The nanobody in these trials covers a surface made mostly of loops, with a short stretch of helix, on ThiS, a sulfur carrier protein from Actinomycetes. All structures and binding effects here are computed rather than measured, so they may be mistaken.

Target: MTATVNGEAYAPRDGETVLDLVAARLGRPLGPDGQPLDGGRLGVAVAVDRAVVPRGSWSRTALADGQHIDIVTAVQGG

Starting nanobody: QVQLQESGGGLVQAGGSLRLSCAASGSVSSNYRMTWYRQAPGKQREWVATMSFLGILFYASSVEGRFTLSRDNAKNTVYLQMNSLKPEDTAVYYCNLLRGGVEYWGQGTQVTVSS

Here is the predicted structure of the unmutated complex.
């Protein structure tokens, strides 16, 4: 059974974390603390199984089959 | 455990090139984030370039167009090709590997660019 990301099927890779998923989805380089390495604002929040995953925990939160992952942007405009 | 070894640093004249290597050994898969940082004397450590978990390449604006990441999967080695070097590129360069929430650091390799 796969996971879902914003309601769509996703197959987690071995060793993949919330940090890796967010970085790939936003196309931004992230540090281990979830801060964008290129500067500027990130403006997203993540929940796994309806529980918020704080940005500082993204790098230590493994993706697993059966998870329901929501990535929500809070940034208006560019 | 994963161990990282940087190499390829040295003294070069401005306008010259160097290729840094970061070789990973131990129990490491091909899926990891690899980042180069640098630190000049008296300055904060600075992000240089990242190869993401999925292999997407990112560069700091100060090096984009001059530095290129690549990877040799057979050797578990990531390279930083540094062209058109400037004196402000002088620093100790560190490689950093992140996988599964665990961070590994190399010991660093000195790059010195003379004017």
């Amino acid at each position: 059974m796969t996971a879902t990301v914003n309601g769509e099927a996703y197959a987690p890779r071995d060793g993949e974390t919330v940090l890796d998923l967010v970085a790939a989805r936003l196309g931004r380089p992230l540090g281990p603390d979830g801060q964008p390495l290129d500067g500027g604002r990130l403006g997203v929040a993540v929940a796994v199984d309806r529980a918020v995953v704080p940005r500082g925990s993204w790098s230590r939160t493994a993706l697993a089959d059966g998870q329901h992952i929501d990535i929500v942007t809070a940034v208006q405009g560019g | 455990q994963v161990q990282l070894q940087e190499s390829g640093g040295g003294l070069v004249q401005a306008g010259g090139s160097l290729r840094l290597s970061c070789a990973a050994s131990g129990s490491v898969s091909s899926n990891y984030r690899m980042t180069w940082y640098r630190q000049a004397p008296g300055k904060q450590r600075e992000w240089v370039a990242t190869m993401s978990f999925l292999g997407i390449l990112f560069y700091a604006s100060s090096v984009e167009g001059r530095f290129t990441l690549s990877r040799d999967n057979a050797k578990n080695t990531v390279y930083l090709q540094m062209n058109s070097l400037k004196p402000e590129d002088t620093a100790v360069y560190y490689c950093n590997l992140l996988r599964g929430g665990v961070e590994y650091w190399g010991q660093g390799t000195q790059v010195t660019v003379s004017s």

Residues are numbered sequentially along each chain, not by an antibody scheme. Each trial alters the reference, the best design so far. Substituted residues belong to the binder, and the partners they touch belong to the target.

## Trial 1

In CDR3, Gly100 grazes Gly15, Thr17 and Ser59, while Glu103 packs against Pro32. What do G100A and E103Q do together?

Prediction: The variant is predicted to bind more tightly and becomes the reference. The added methyl group and the lost charge leave the contacts unchanged, so the cause is unclear.

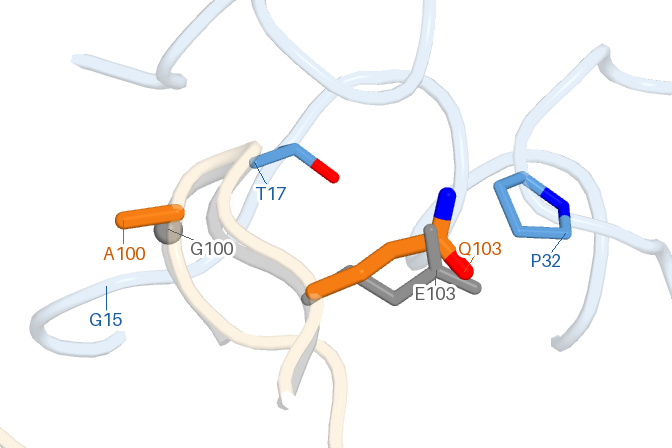
G100A and E103Q near Gly15, Thr17 and Pro32, with old side chains gray, new ones orange and target residues blue. Only one of the repeated predictions is pictured each time, with dashes for its possible hydrogen bonds; the text follows the consensus of the predictions, so the two can differ.

## Trial 2

Arg99 in CDR3 forms a salt bridge with Asp14 and a hydrogen bond to its backbone. How does R99H fare?

Prediction: Predicted binding is far weaker. His99 finds no steady partner, and the binder's Leu98 and Gly101 lose their contacts with Pro32 and Ser59. Histidine is probably too short and too rarely charged to anchor the loop.

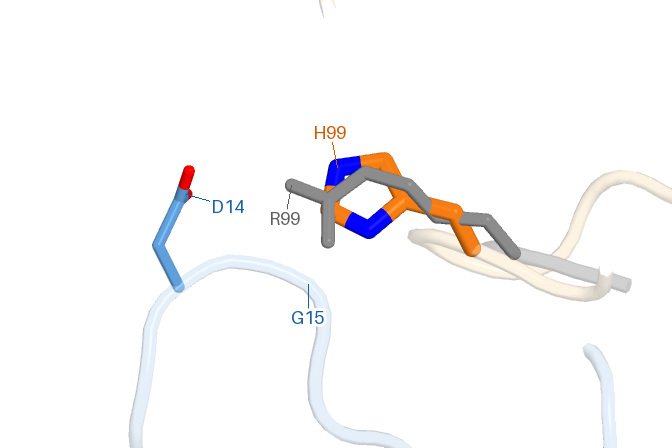
R99H beside Asp14 and Gly15.

## Trial 3

Phe58 in CDR2 lies against Gly27, Arg28 and Pro29. What follows from F58K?

Prediction: This substitution is predicted to weaken binding greatly, and the binder cannot be placed reliably. A flexible, charged chain is likely a poor replacement for a flat ring against glycine and proline.

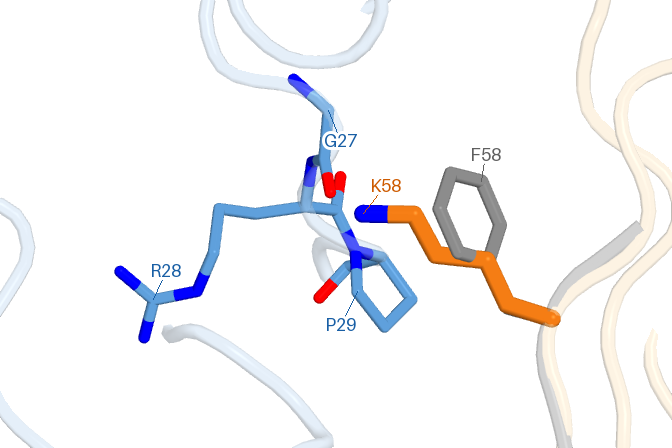
F58K, laid onto the earlier design's pose, with Gly27, Arg28 and Pro29.

## Trial 4

Phe53 in CDR2 rests on Arg13, Gly15, Glu16 and Asp20, while Ala100 brushes Gly15, Thr17 and Ser59. What happens with F53P and A100P?

Prediction: The variant is predicted to bind more weakly. Pro53 retains only Asp20, and Pro100 meets Thr17, Arg60 and Ala62. Despite some new packing elsewhere, the binder's Arg99 releases Asp14. Either proline could be distorting its loop.

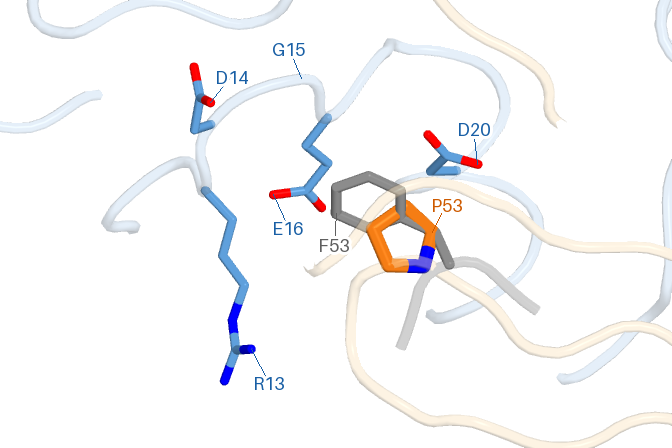
F53P with target residues Arg13 through Glu16 and Asp20.

## Trial 5

Arg33 in CDR1, hydrogen-bonded to the Leu30 backbone in the starting design, now only skims Leu19, Leu30, Gly31, Pro32 and Leu37. What does R33Q do?

Prediction: Predicted binding is stronger, and R33Q is carried forward. Gln33 bonds to the Leu30 backbone. A shorter, neutral donor may fit these mostly nonpolar surroundings better.

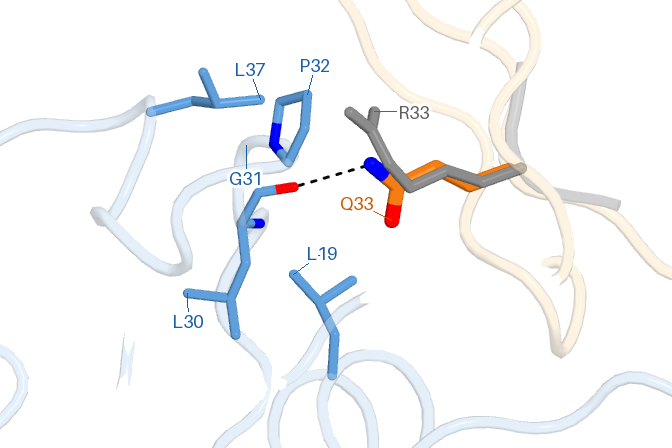
R33Q among Leu19, Leu30, Gly31, Pro32 and Leu37.

## Trial 6

Gln103 sits against Pro32. What is the effect of restoring glutamate with Q103E?

Prediction: Predicted binding is about the same, so Gln103 stays. Glu103 also rests on Pro32, and the binder's Ile56 picks up Ala24. Charge seems to matter little here.

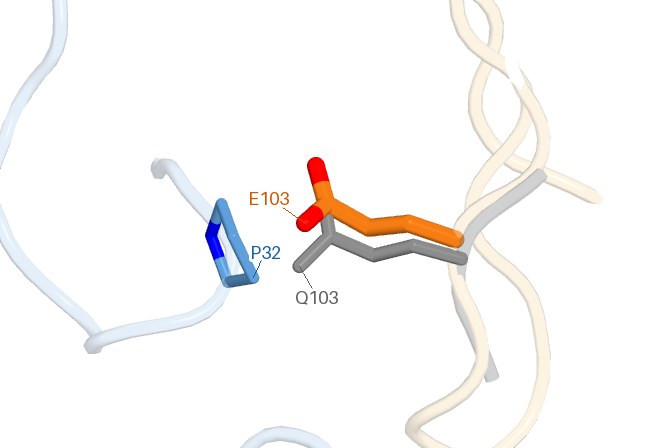
Q103E next to Pro32.

## Trial 7

Phe53 covers Arg13, Gly15, Glu16 and Asp20. What comes of adding a hydroxyl with F53Y?

Prediction: The variant is predicted to bind much more weakly. Tyr53 keeps the packing and adds hydrogen bonds to the Asp14 and Glu16 backbone, so the contacts do not explain the loss. Burying the hydroxyl may cost more than those bonds repay.

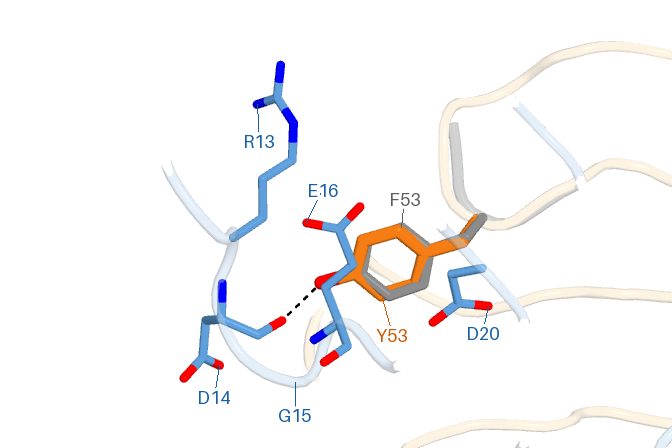
F53Y with Arg13 through Glu16 and Asp20.

## Trial 8

Thr35, at the end of CDR1, makes only glancing contact with Leu37. How does T35P affect binding?

Prediction: T35P is predicted to weaken binding. Pro35 touches Leu37 just as lightly, so the cause may lie within the nanobody, since proline cannot donate a backbone hydrogen bond.

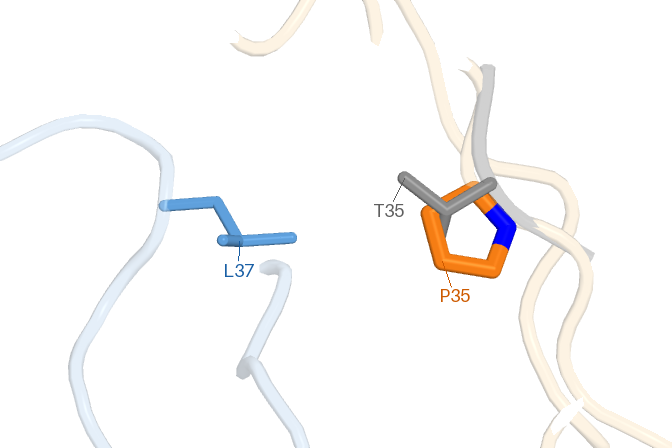
T35P near Leu37.

## Trial 9

Phe53 lies across Arg13, Gly15, Glu16 and Asp20, and Gln103 meets Pro32. What do F53I and Q103E bring?

Prediction: Predicted binding is weaker. Glu103 keeps Pro32 and the binder's Asn31 gains a bond to the Asp14 backbone, but Ile53 no longer reaches Arg13 or Gly15. Since Q103E alone makes little difference, losing the ring is the likely cause.

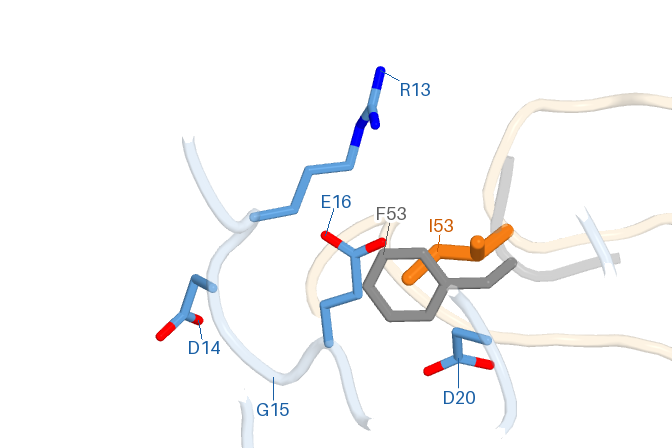
F53I with Arg13 through Glu16 and Asp20.

## Trial 10

Gln33 hydrogen-bonds to the Leu30 backbone. What happens when Q33F puts a ring there?

Prediction: The variant is predicted to bind far more weakly. Phe33 presses against Leu19, Asp20 and Ala23, and the binder's Asn31 bonds to Asp14, but the Leu30 bond is gone. The site appears to prefer a slimmer, polar side chain.

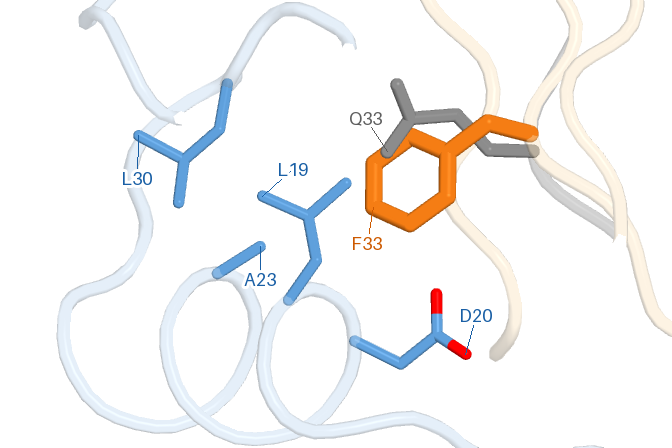
Q33F among Leu19, Asp20, Ala23 and Leu30.

## Trial 11

Asn31 in CDR1 lightly touches Asp14. What does N31S do?

Prediction: Predicted binding is essentially unchanged, and Asn31 is kept. Ser31 brushes Arg13 instead, while the binder's Ile56 meets Ala24. Either small polar residue seems acceptable.

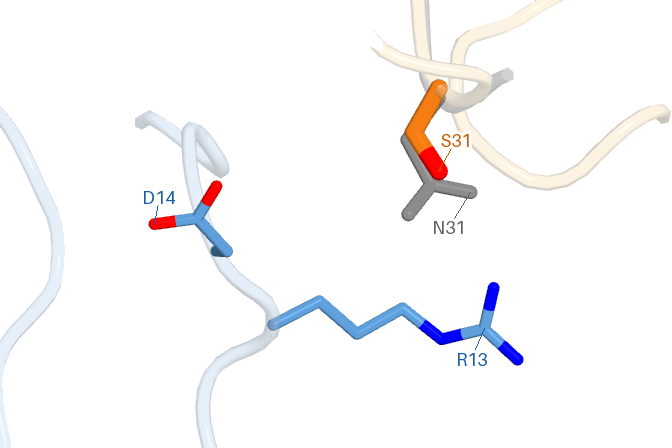
N31S near Arg13 and Asp14.

## Trial 12

The partners of Phe53 include positive Arg13 and negative Glu16 and Asp20. How does F53D fare among them?

Prediction: It is predicted to weaken binding sharply. Asp53 forms a salt bridge with Arg13 but sits close to the like-charged Asp20. The Asp14 backbone gains the binder's Asn31 as a partner and loses Arg99. Repulsion and lost packing probably outweigh the bridge.

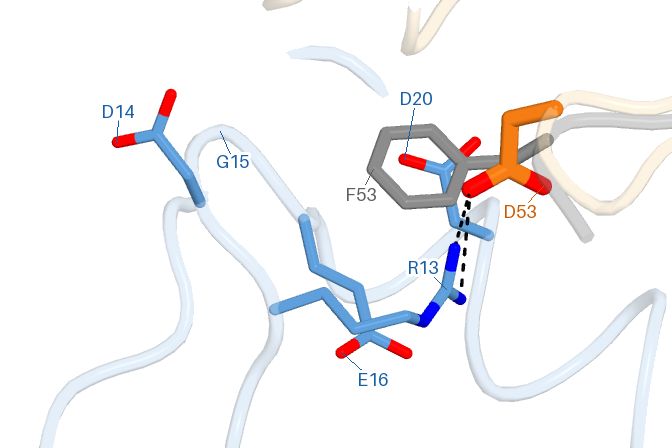
F53D with Arg13 through Glu16 and Asp20.

## Trial 13

Leu54 in CDR2 leans on Arg13 and Ala24. What follows from L54H?

Prediction: The variant is predicted to bind more tightly and becomes the reference. His54 keeps that packing and hydrogen-bonds to Tyr10, Arg13 and Glu16. The binder's Asn31 also bonds to the Asp14 backbone, and its Ile56 contacts Ala24. Histidine's ring nitrogens likely satisfy polar groups that leucine cannot.

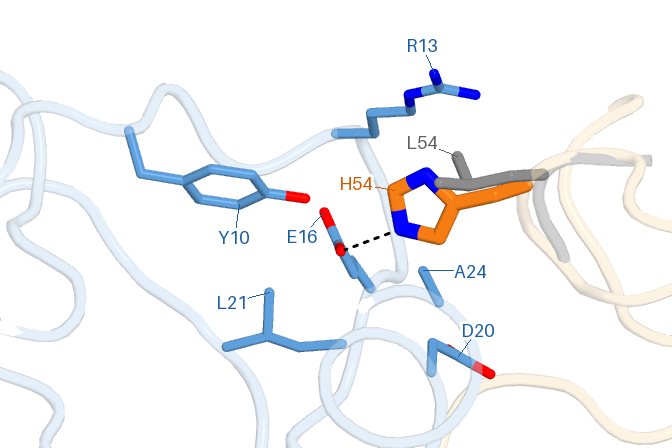
L54H with Tyr10, Arg13, Glu16, Asp20, Leu21 and Ala24.

## Trial 14

Ala100 sits loosely by Gly15, Thr17 and Ser59. What is the effect of reverting it with A100G?

Prediction: Predicted binding barely moves, so Ala100 remains. Gly100 grazes the same residues plus Arg60. With both reversions making little difference singly, the gain in trial 1 cannot be assigned to either substitution.

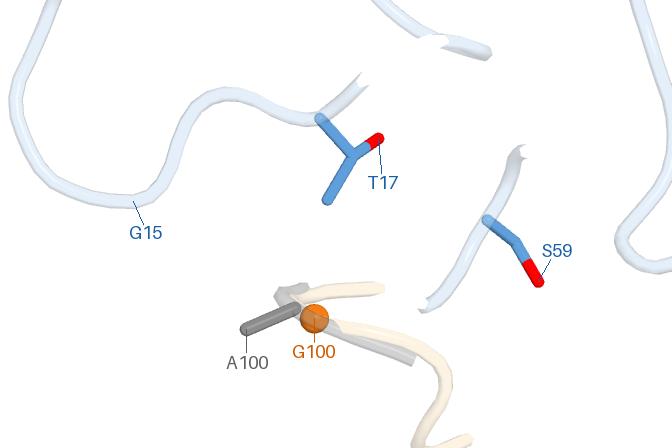
A100G near Gly15, Thr17 and Ser59.

## Trial 15

In CDR2, Thr50 just reaches Pro29 and Leu37, while Phe53 spans Arg13, Gly15, Glu16 and Asp20. What do T50M and F53A do together?

Prediction: The pair is predicted to weaken binding. Met50 settles against Pro29 and Leu37, and the binder's Trp47 bonds to the Leu37 backbone. Ala53 keeps Asp20 and bonds to Arg13 through its backbone, but loses the broader packing. The missing ring is a plausible cause, though neither substitution is tested alone.

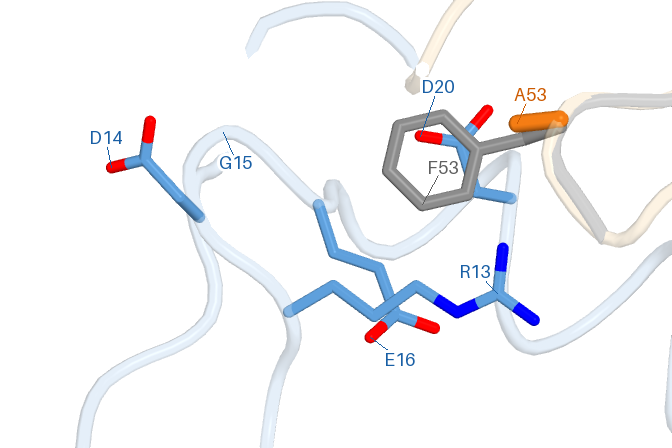
F53A with Arg13 through Glu16 and Asp20.

## Trial 16

Gln33 bonds to the Leu30 backbone, and His54 to Tyr10, Arg13 and Glu16. What results from Q33Y with H54F?

Prediction: Predicted binding is weaker. Tyr33 keeps the Leu30 bond and adds packing on Leu19, Ala23 and Leu30. Phe54 lies against Arg13, Glu16 and Ala24 without hydrogen bonds. In the binder's CDR3, Ala100 gains a backbone bond to Gly15 while Gly101 loses its bond to Ser59. Extra bulk at 33, lost polarity at 54, or both may be responsible.

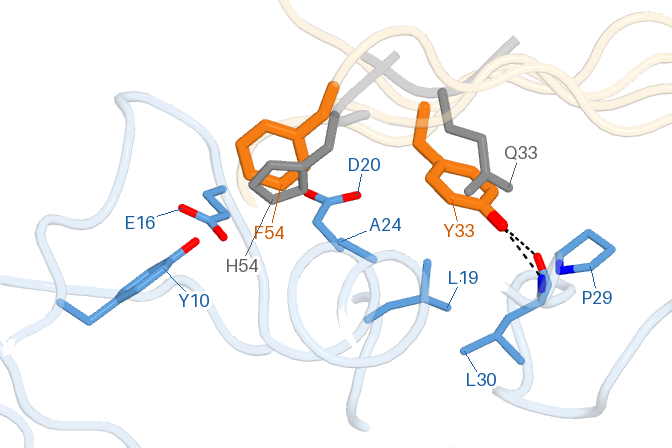
H54F and Q33Y with Tyr10, Glu16, Leu19, Asp20, Ala24, Pro29 and Leu30.

## Trial 17

Phe53 packs against Arg13, Gly15, Glu16 and Asp20, and Ala100 skims Gly15, Thr17 and Ser59. What happens with F53Q and A100D?

Prediction: The variant is predicted to bind much more weakly, with no dependable placement on the target. Losing the ring, adding a negative charge to CDR3, or both could be the cause.

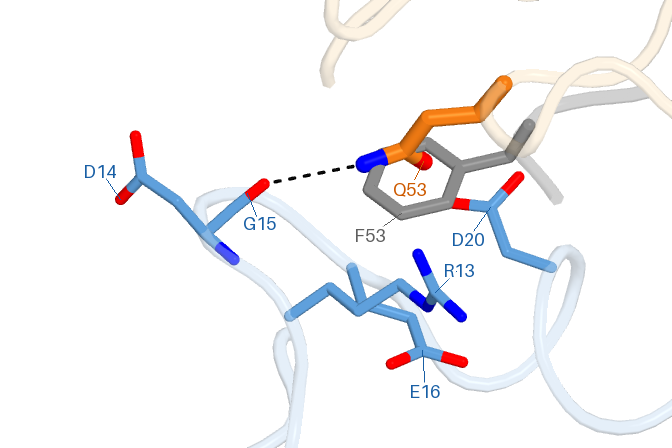
F53Q with Arg13 through Glu16 and Asp20.

## What the target wants

The best design, from trial 13, carries R33Q, L54H, G100A and E103Q. It is predicted to bind far more tightly than the starting nanobody, with a confidently modelled interface.

Final nanobody: QVQLQESGGGLVQAGGSLRLSCAASGSVSSNYQMTWYRQAPGKQREWVATMSFHGILFYASSVEGRFTLSRDNAKNTVYLQMNSLKPEDTAVYYCNLLRAGVQYWGQGTQVTVSS

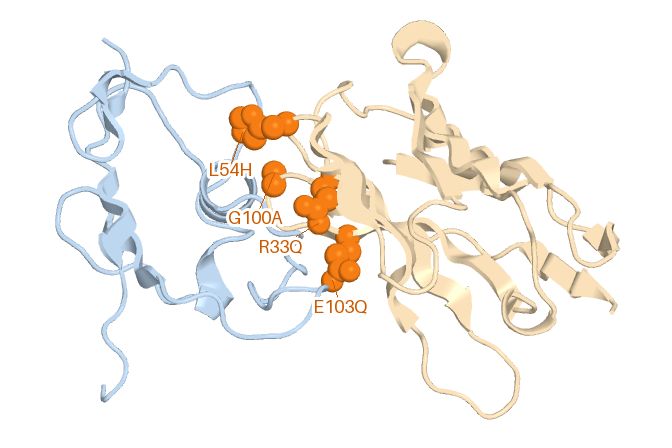
The final complex, with the target pale blue, the binder pale orange and side chains that differ from the start as orange spheres.

The predictions favor phenylalanine at binder position 53, over the target's Arg13, Gly15, Glu16 and Asp20, and at 58, over Gly27 through Pro29. They also favor polar side chains matched to their partners: Arg99 for Asp14, Gln33 for the Leu30 backbone, and His54 for Tyr10, Arg13 and Glu16. The binder's Trp47, Leu98 and Gly101 contribute contacts but are never varied, while positions 31, 100 and 103 tolerate the conservative swaps tried.

The predictions argue against replacing Phe53, even with tyrosine, and against lysine at 58, histidine at 99, phenylalanine at 33 and proline at 35. On this surface, added contacts alone do not ensure stronger predicted binding.